The starting design is a 63-residue minibinder whose two helices lie against the largely helical surface of a YbaB/EbfC family DNA-binding protein from Actinomadura. Its first helix supplies most of the contacts, and its second mainly meets the target's C-terminal region. All structures and effects on binding described here come from computation, not from laboratory measurement.

Target: MMPDMPTEEEIKRESQRWQKKFEEIGALEDKLKEVRGVGTAEEGKVEVIAAPGGVLLEVNINPRAMRLGSEALGEAIIEASRAAAVDATSKINALMAPILGANNGVLSMLSGDNAFEMPKEMKDALAGASDIFANMEADLGRLRPGKE

Starting design: MSELKRKIRAIGYYASAKLLKVVNILVRRAVNGEIELSEEEYREARKLLKQFKEYKEEMEAAQ

Predicted complex (target, then binder):
């Protein structure tokens, strides 16, 4: 093996590693749609259930929490909602971390409900990929004419 | 939910691009006569091209 050239086995091992990750990511999309975050306030008398991204699905208010009055009840709902969003994000990260690795900047993209902005790591990986796609399509055609 | 779906699809696009770059090394070596691709490896490479294109088109449509 040349010092700067990986062996066939090293490349195939890397290919298999990424293939496994890619398949796991594809399957995970459906699981992530079912994630729910739970947040509470007022000793559990106010409960919020949120979808990924922070959209509220349920607000459950114990009648005893009505004693707070409208302003304090509103603040409790906000507190529970923030907790629910954090919990949903935590569950998403727990599902993704084994696939992507804990130190991957891609996981930070999943945090919060901010507008999508592609991290540098992802931009770098995508650089030149369209050219590689075109070249690889042509190369496969040469290897197996008529098999497209 | 729409933003999370976009983020997940972006991760799929990223992963397909990483895999594409690795598989491309094998394909280029096969074209050069240095290695030989099995029928299964060939099929998987074709499948990867299709999947990458689908992700790319979806991400471009969202921009």
């Amino acid at each position: 093996m040349m010092p700067d050239m990986p062996t066939e086995e090293e490349i195939k091992r890397e290919s298999q590693r990424w293939q496994k990750k890619f398949e796991e990511i594809g399957a995970l999309e459906d699981k992530l749609k079912e994630v729910r975050g739970v947040g509470t306030a007022e000793e559990g008398k106010v409960e919020v259930i949120a979808a990924p991204g922070g959209v509220l699905l349920e607000v459950n208010i114990n009648p005893r929490a009505m004693r707070l009055g409208s302003e304090a009840l509103g603040e409790a709902i906000i507190e529970a909602s923030r907790a629910a969003a954090v919990d949903a994000t935590s569950k998403i990260n727990a599902l993704m971390a084994p696939i992507l690795g804990a130190n991957n900047g891609v996981l930070s993209m999943l945090s919060g409900d901010n507008a999508f902005e592609m991290p540098k790591e992802m931009k770098d990986a995508l650089a030149g990929a369209s050219d590689i796609f075109a070249n690889m399509e042509a190369d496969l055609g040469r290897l197996r004419p008529g098999k497209e | 939910m729409s933003e999370l779906k976009r983020k997940i699809r972006a991760i799929g696009y990223y992963a397909s691009a990483k895999l594409l770059k690795v598989v491309n090394i094998l394909v280029r070596r096969a074209v050069n006569g240095e290695i030989e691709l099995s029928e299964e490896e060939y099929r998987e490479a074709r499948k990867l091209l299709k999947q990458f294109k689908e992700y790319k088109e979806e991400m471009e449509a969202a921009q």

## Step 1: R46Q

Problem: R46, in the binder's second helix, touches the target's L140 and E148. What happens with neutral glutamine?

Solution: The mutation is predicted to be harmless but no help, and is not kept. Q46 retains only L140, and the binder's E39 loses its salt bridges to target R144 and K147, suggesting these are dispensable.

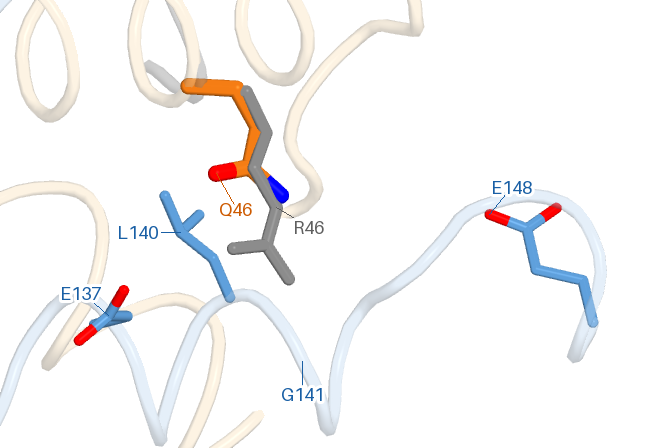
R46Q near target L140 and E148, with the old side chain gray, the new one orange and target residues blue. Here and below, any dashes link polar atoms that lie close in one sampled model; the text counts only contacts that most of the models share.

## Step 2: F52N

Problem: The second helix's F52 rests against target A129 and F133. How does small, polar asparagine compare?

Solution: It ranks about the same, so F52 stays. N52 only grazes F133, so the ring apparently contributes little.

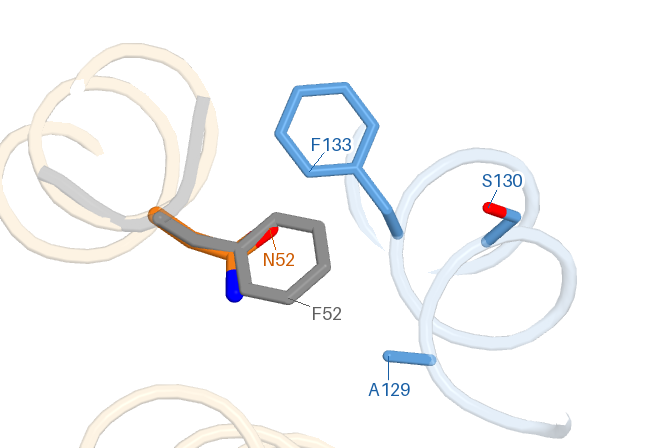
F52N beside target A129, S130 and F133.

## Step 3: K18M

Problem: K18, in the first helix, lies against target W18 and A125. What does removing its charge do?

Solution: The modelled interface holds level, and K18 remains. Methionine reaches the same partners, so the flexible chain probably matters more than the charge.

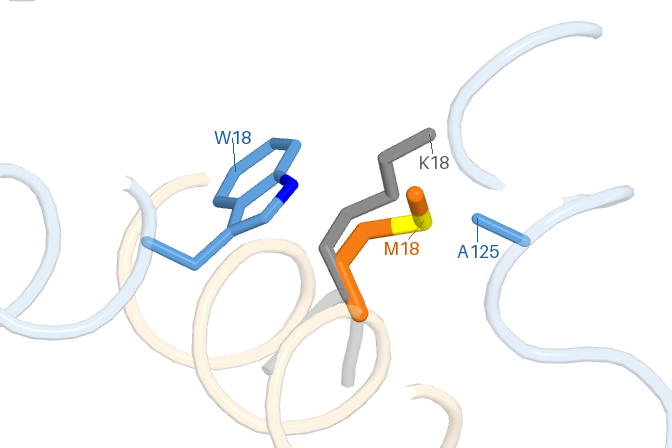
K18M with target W18 and A125.

## Step 4: R29H+R46M

Problem: The binder's R29 hydrogen-bonds to the backbone of target P6 and touches target I11, while R46 meets L140 and E148. How do histidine and methionine fare?

Solution: The pair is computed to be unfavorable and is dropped. H29 keeps I11 but loses the hydrogen bond, and M46 keeps only L140. Since R46Q gives up E148 harmlessly, position 29 is the likelier cause, though it is not tested alone.

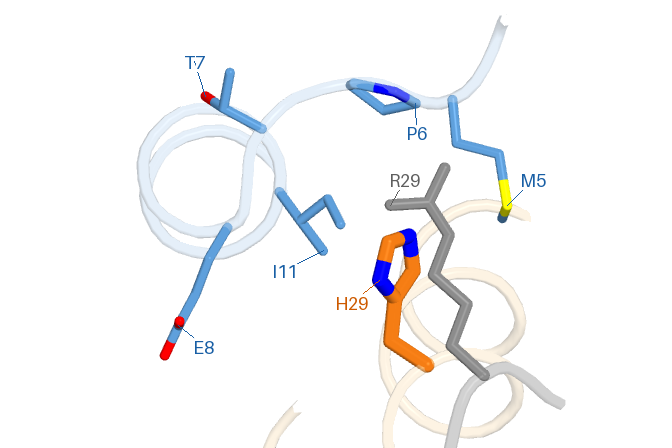
R29H near target P6 and I11.

## Step 5: N24M

Problem: The first helix's N24 touches target I132. What does a longer, nonpolar side chain do?

Solution: The design ranks neither better nor worse, and N24 stays. M24 also reaches target N135 and M136, so extra contact need not bring a predicted gain.

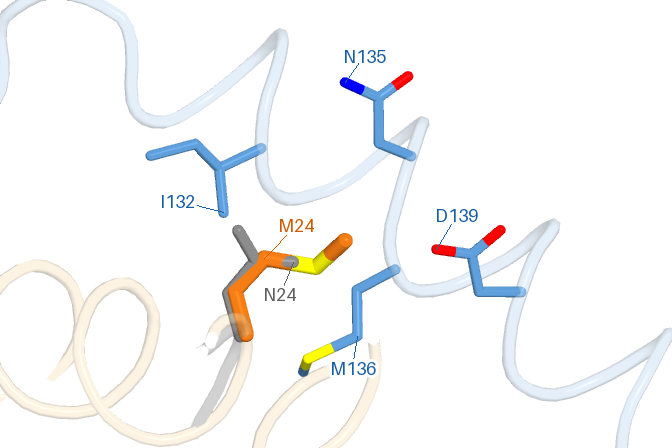
N24M alongside target I132, N135 and M136.

## Step 6: K21L+N24L

Problem: The binder's K21 hydrogen-bonds to the backbone of target A125 and A127, and both K21 and N24 touch I132. What if both become leucine?

Solution: The modelled interface deteriorates sharply, and the pair is discarded. No reliable placement emerges, so new contacts cannot be read. Leucine cannot make lysine's side-chain hydrogen bonds, a plausible cause, but N24L may share the blame.

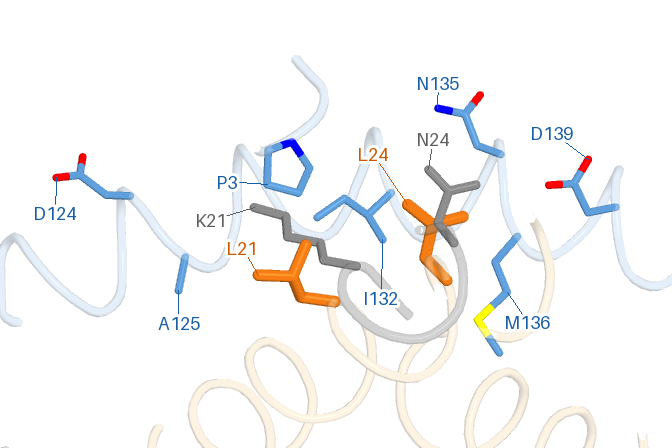
K21L+N24L with target D124, A125 and I132.

## Step 7: N24Q+A45S

Problem: The binder's N24 contacts target I132, and its A45 contacts L140. How do glutamine and serine compare?

Solution: Together they are predicted to be harmless, without earning a place. Q24 adds target N135, M136 and a hydrogen bond to D139, while S45 still meets L140. Both sites seem to accept polar groups.

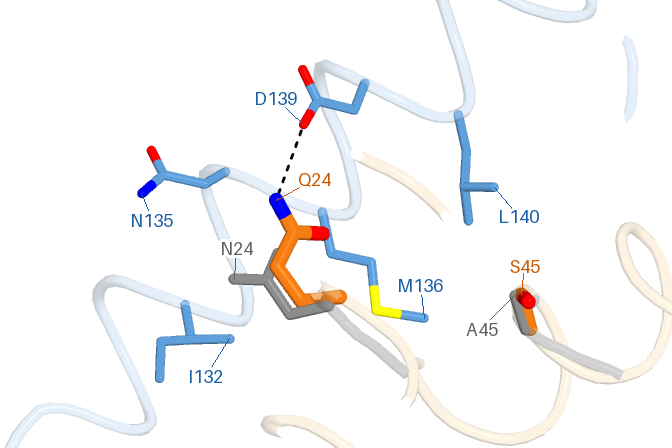
N24Q+A45S near target I132, D139 and L140.

## Step 8: K18Y

Problem: What happens when the binder's K18, against target W18 and A125, becomes aromatic?

Solution: The design ranks worse, so lysine stays. Y18 keeps W18 and hydrogen-bonds to target E14, but leaves A125. A rigid ring may fit here less well than flexible lysine or methionine.

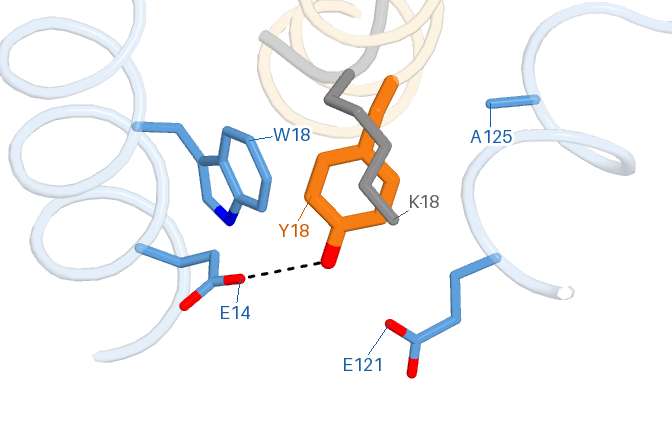
K18Y among target E14, W18 and A125.

## Step 9: A15V

Problem: The first helix's A15 faces target W18 and F22. What does valine's extra bulk do?

Solution: The modelled interface improves, making this the best design so far and the base for what follows. V15 keeps both aromatic partners and adds target K21, probably filling space that alanine leaves empty.

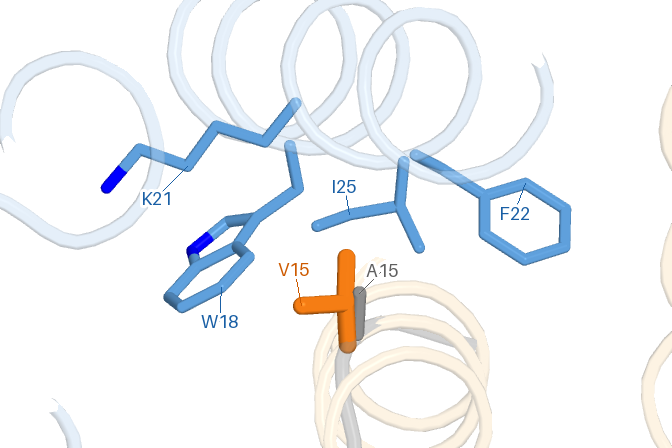
A15V facing target W18, K21 and F22.

## Step 10: E41F+R46A

Problem: In the second helix, E41 forms a salt bridge with target K12, and R46 touches L140. What do phenylalanine and alanine bring?

Solution: The combination is computed to be strongly unfavorable and is set aside. The binder shifts position, F41 meets target M96 and L100, and A46 has no consistent partner. Trading a salt bridge for a greasy ring may encourage the shift, but neither mutation is isolated.

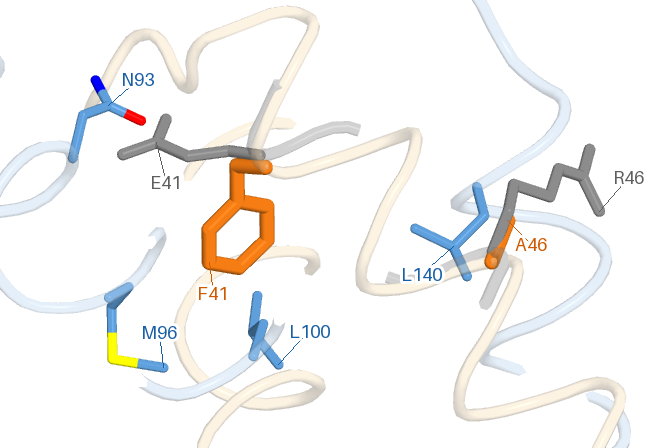
E41F+R46A with target M96, L100 and L140, the old binder overlaid on the new pose.

## Step 11: I11N+L48F

Problem: The binder's I11 nestles among target I25, M96, L100, V106, M109 and L110, while its L48 just brushes F22. How do asparagine and phenylalanine fare?

Solution: The pair is predicted to be harmful and is not kept. F48 settles against F22, but N11 only skims target I25, L100 and M122. A polar amide in that hydrophobic cluster is the likely cost, although the mutations are only tested together.

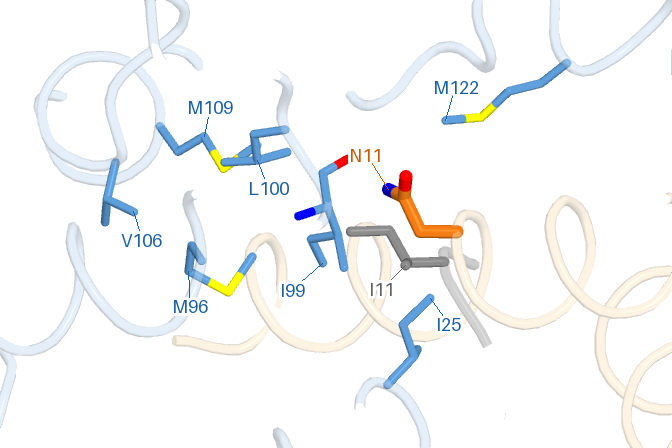
I11N amid target I25, M96, L100, V106 and M109.

## Step 12: V31A

Problem: V31, late in the first helix, touches target D139 and L143. What does trimming it do?

Solution: The ranking barely moves, and valine remains. A31 keeps only D139, suggesting its contact with L143 is expendable.

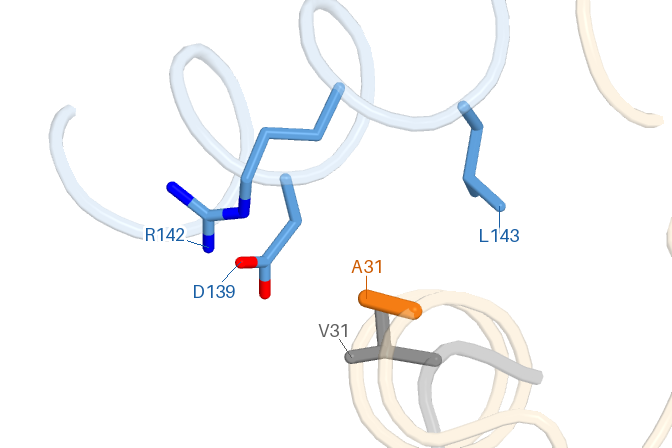
V31A next to target D139 and L143.

## Step 13: G12Q

Problem: The binder's G12 hardly reaches target F22 and I25. What does a side chain change?

Solution: The mutation is computed to be neutral and is left out. Q12 leans on I25 while the binder's I11 loses that partner, so gains and losses may cancel.

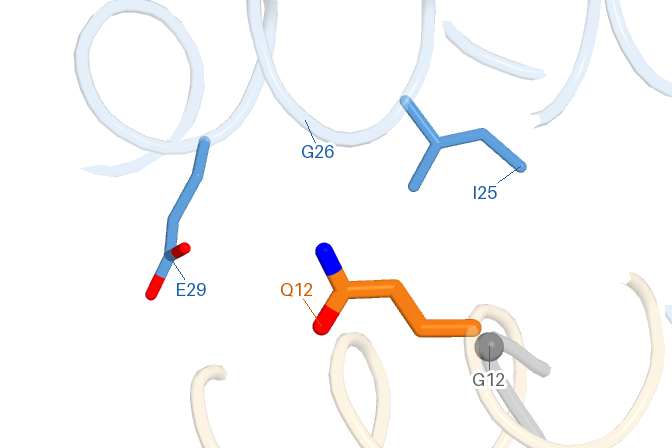
G12Q near target I25, G26 and E29.

## Step 14: F52H

Problem: How does a smaller, polar ring compare with the binder's F52, which meets target A129 and F133?

Solution: It ranks about level, and F52 stays. H52 touches both only faintly. As with asparagine, close packing here appears optional.

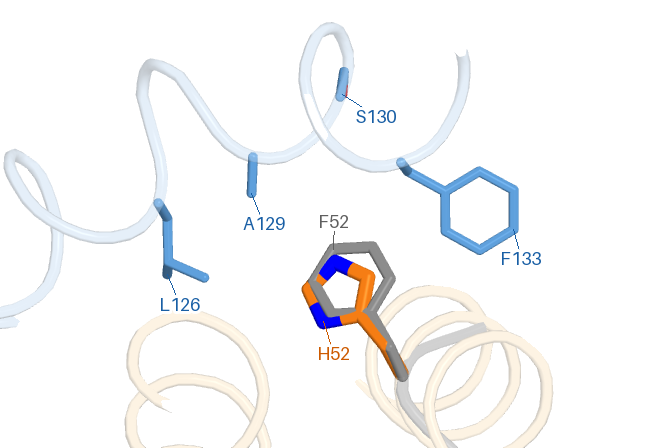
F52H beside target A129 and F133.

## Step 15: L4F+L20V

Problem: In the first helix, L4 touches target I92, and L20 meets I132, F133 and M136. What if the former grows and the latter shrinks?

Solution: The modelled interface is no better or worse, so neither mutation is kept. F4 adds target P52 and G53, while V20 trades its partners for A129. The effects may offset each other, or both may be small.

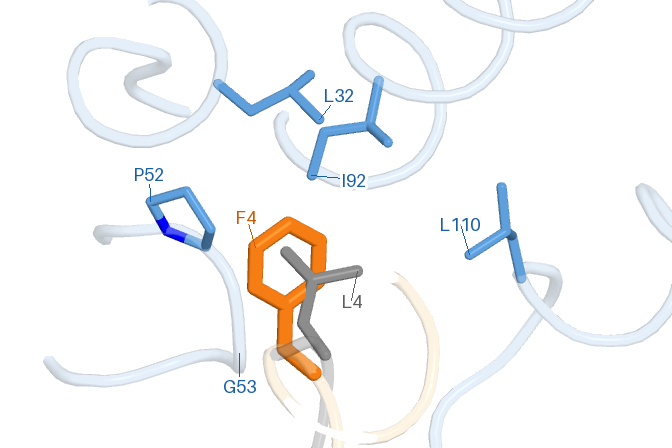
L4F near target P52, G53 and I92.

## Step 16: L20M+V31A

Problem: The binder's L20 meets target I132, F133 and M136, and its V31 meets D139 and L143. How do methionine and alanine do?

Solution: They are predicted to be harmless, and the best design so far stands. M20 keeps leucine's partners and adds A129, while A31 again loses L143. Position 20 seems to accommodate varied nonpolar shapes.

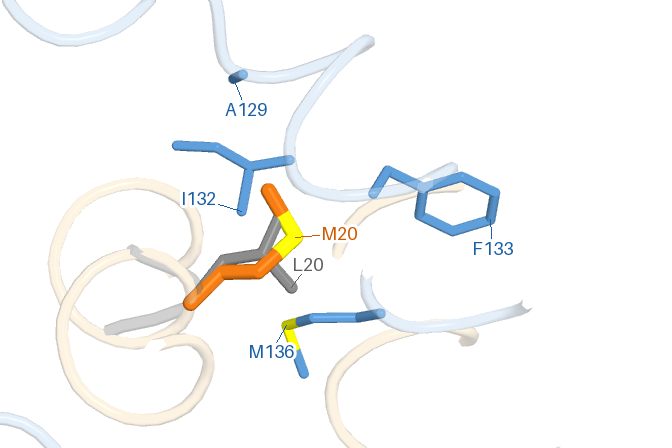
L20M among target A129, I132, F133 and M136.

## Step 17: L4F+L19F

Problem: The binder's L4 touches target I92, and its L19 lies along S15, W18, Q19 and F22. What if both become phenylalanine?

Solution: The pair is predicted to be helpful and gives the new best design so far. F4 adds target P52, F19 keeps its partners except S15, and the binder's Y14 gains a hydrogen bond to target N104. Aromatic packing against W18 and F22 may contribute, but neither mutation is tested alone, so the credit belongs to the pair.

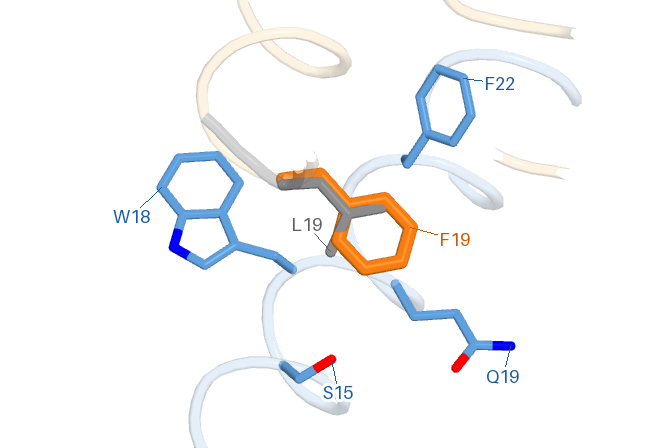
L19F against target W18, Q19 and F22.

## Step 18: G12Q+K18M

Problem: The binder's G12 lightly brushes target F22 and I25, and its K18 rests on W18 and A125. What happens when both change?

Solution: The design ranks about the same, and the pair is not adopted. Q12 touches target I25 and hydrogen-bonds to its backbone, M18 keeps lysine's partners, and the binder's Y14 loses its bond to N104. This matches each mutation's neutral showing alone.

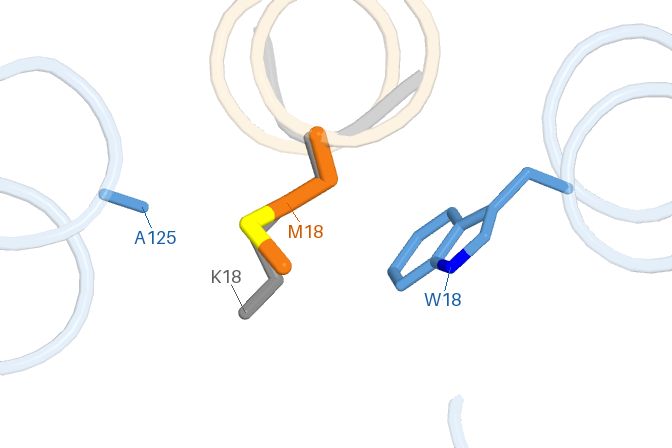
K18M with target W18 and A125.

## What this target wants

The overall best design carries L4F+A15V+L19F. It ranks better than the start, and its interface is predicted with confidence.

Final design: MSEFKRKIRAIGYYVSAKFLKVVNILVRRAVNGEIELSEEEYREARKLLKQFKEYKEEMEAAQ

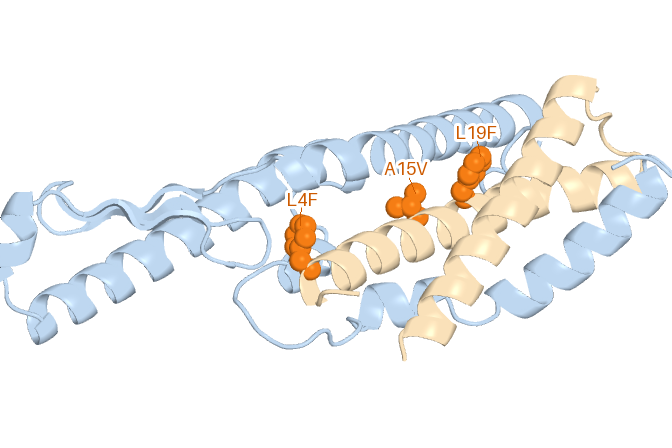
The final complex, with the target pale blue, the binder pale orange and side chains that differ from the start as orange spheres.

The predictions favor nonpolar packing along the binder's first helix. Valine at position 15, against target W18 and F22, has the clearest support. Phenylalanines at 19, facing those same rings, and at 4, by target P52 and I92, are favored as a pair. Position 11 appears to need a hydrophobic side chain for the cluster around target L100, V106 and M109, while 18 suits a flexible chain rather than tyrosine.

The predictions also favor retaining the binder's K21 and R29 for their hydrogen bonds to the target backbone, and E41 for its salt bridge to target K12. Like the case for position 11, this rests on paired mutations, with K21L+N24L and E41F+R46A the most important to avoid.

Binder positions 12, 20, 31, 45 and 52 tolerate the substitutions tried, as do 24 with methionine or glutamine and 46 with glutamine, but none of these brings a predicted gain in binding.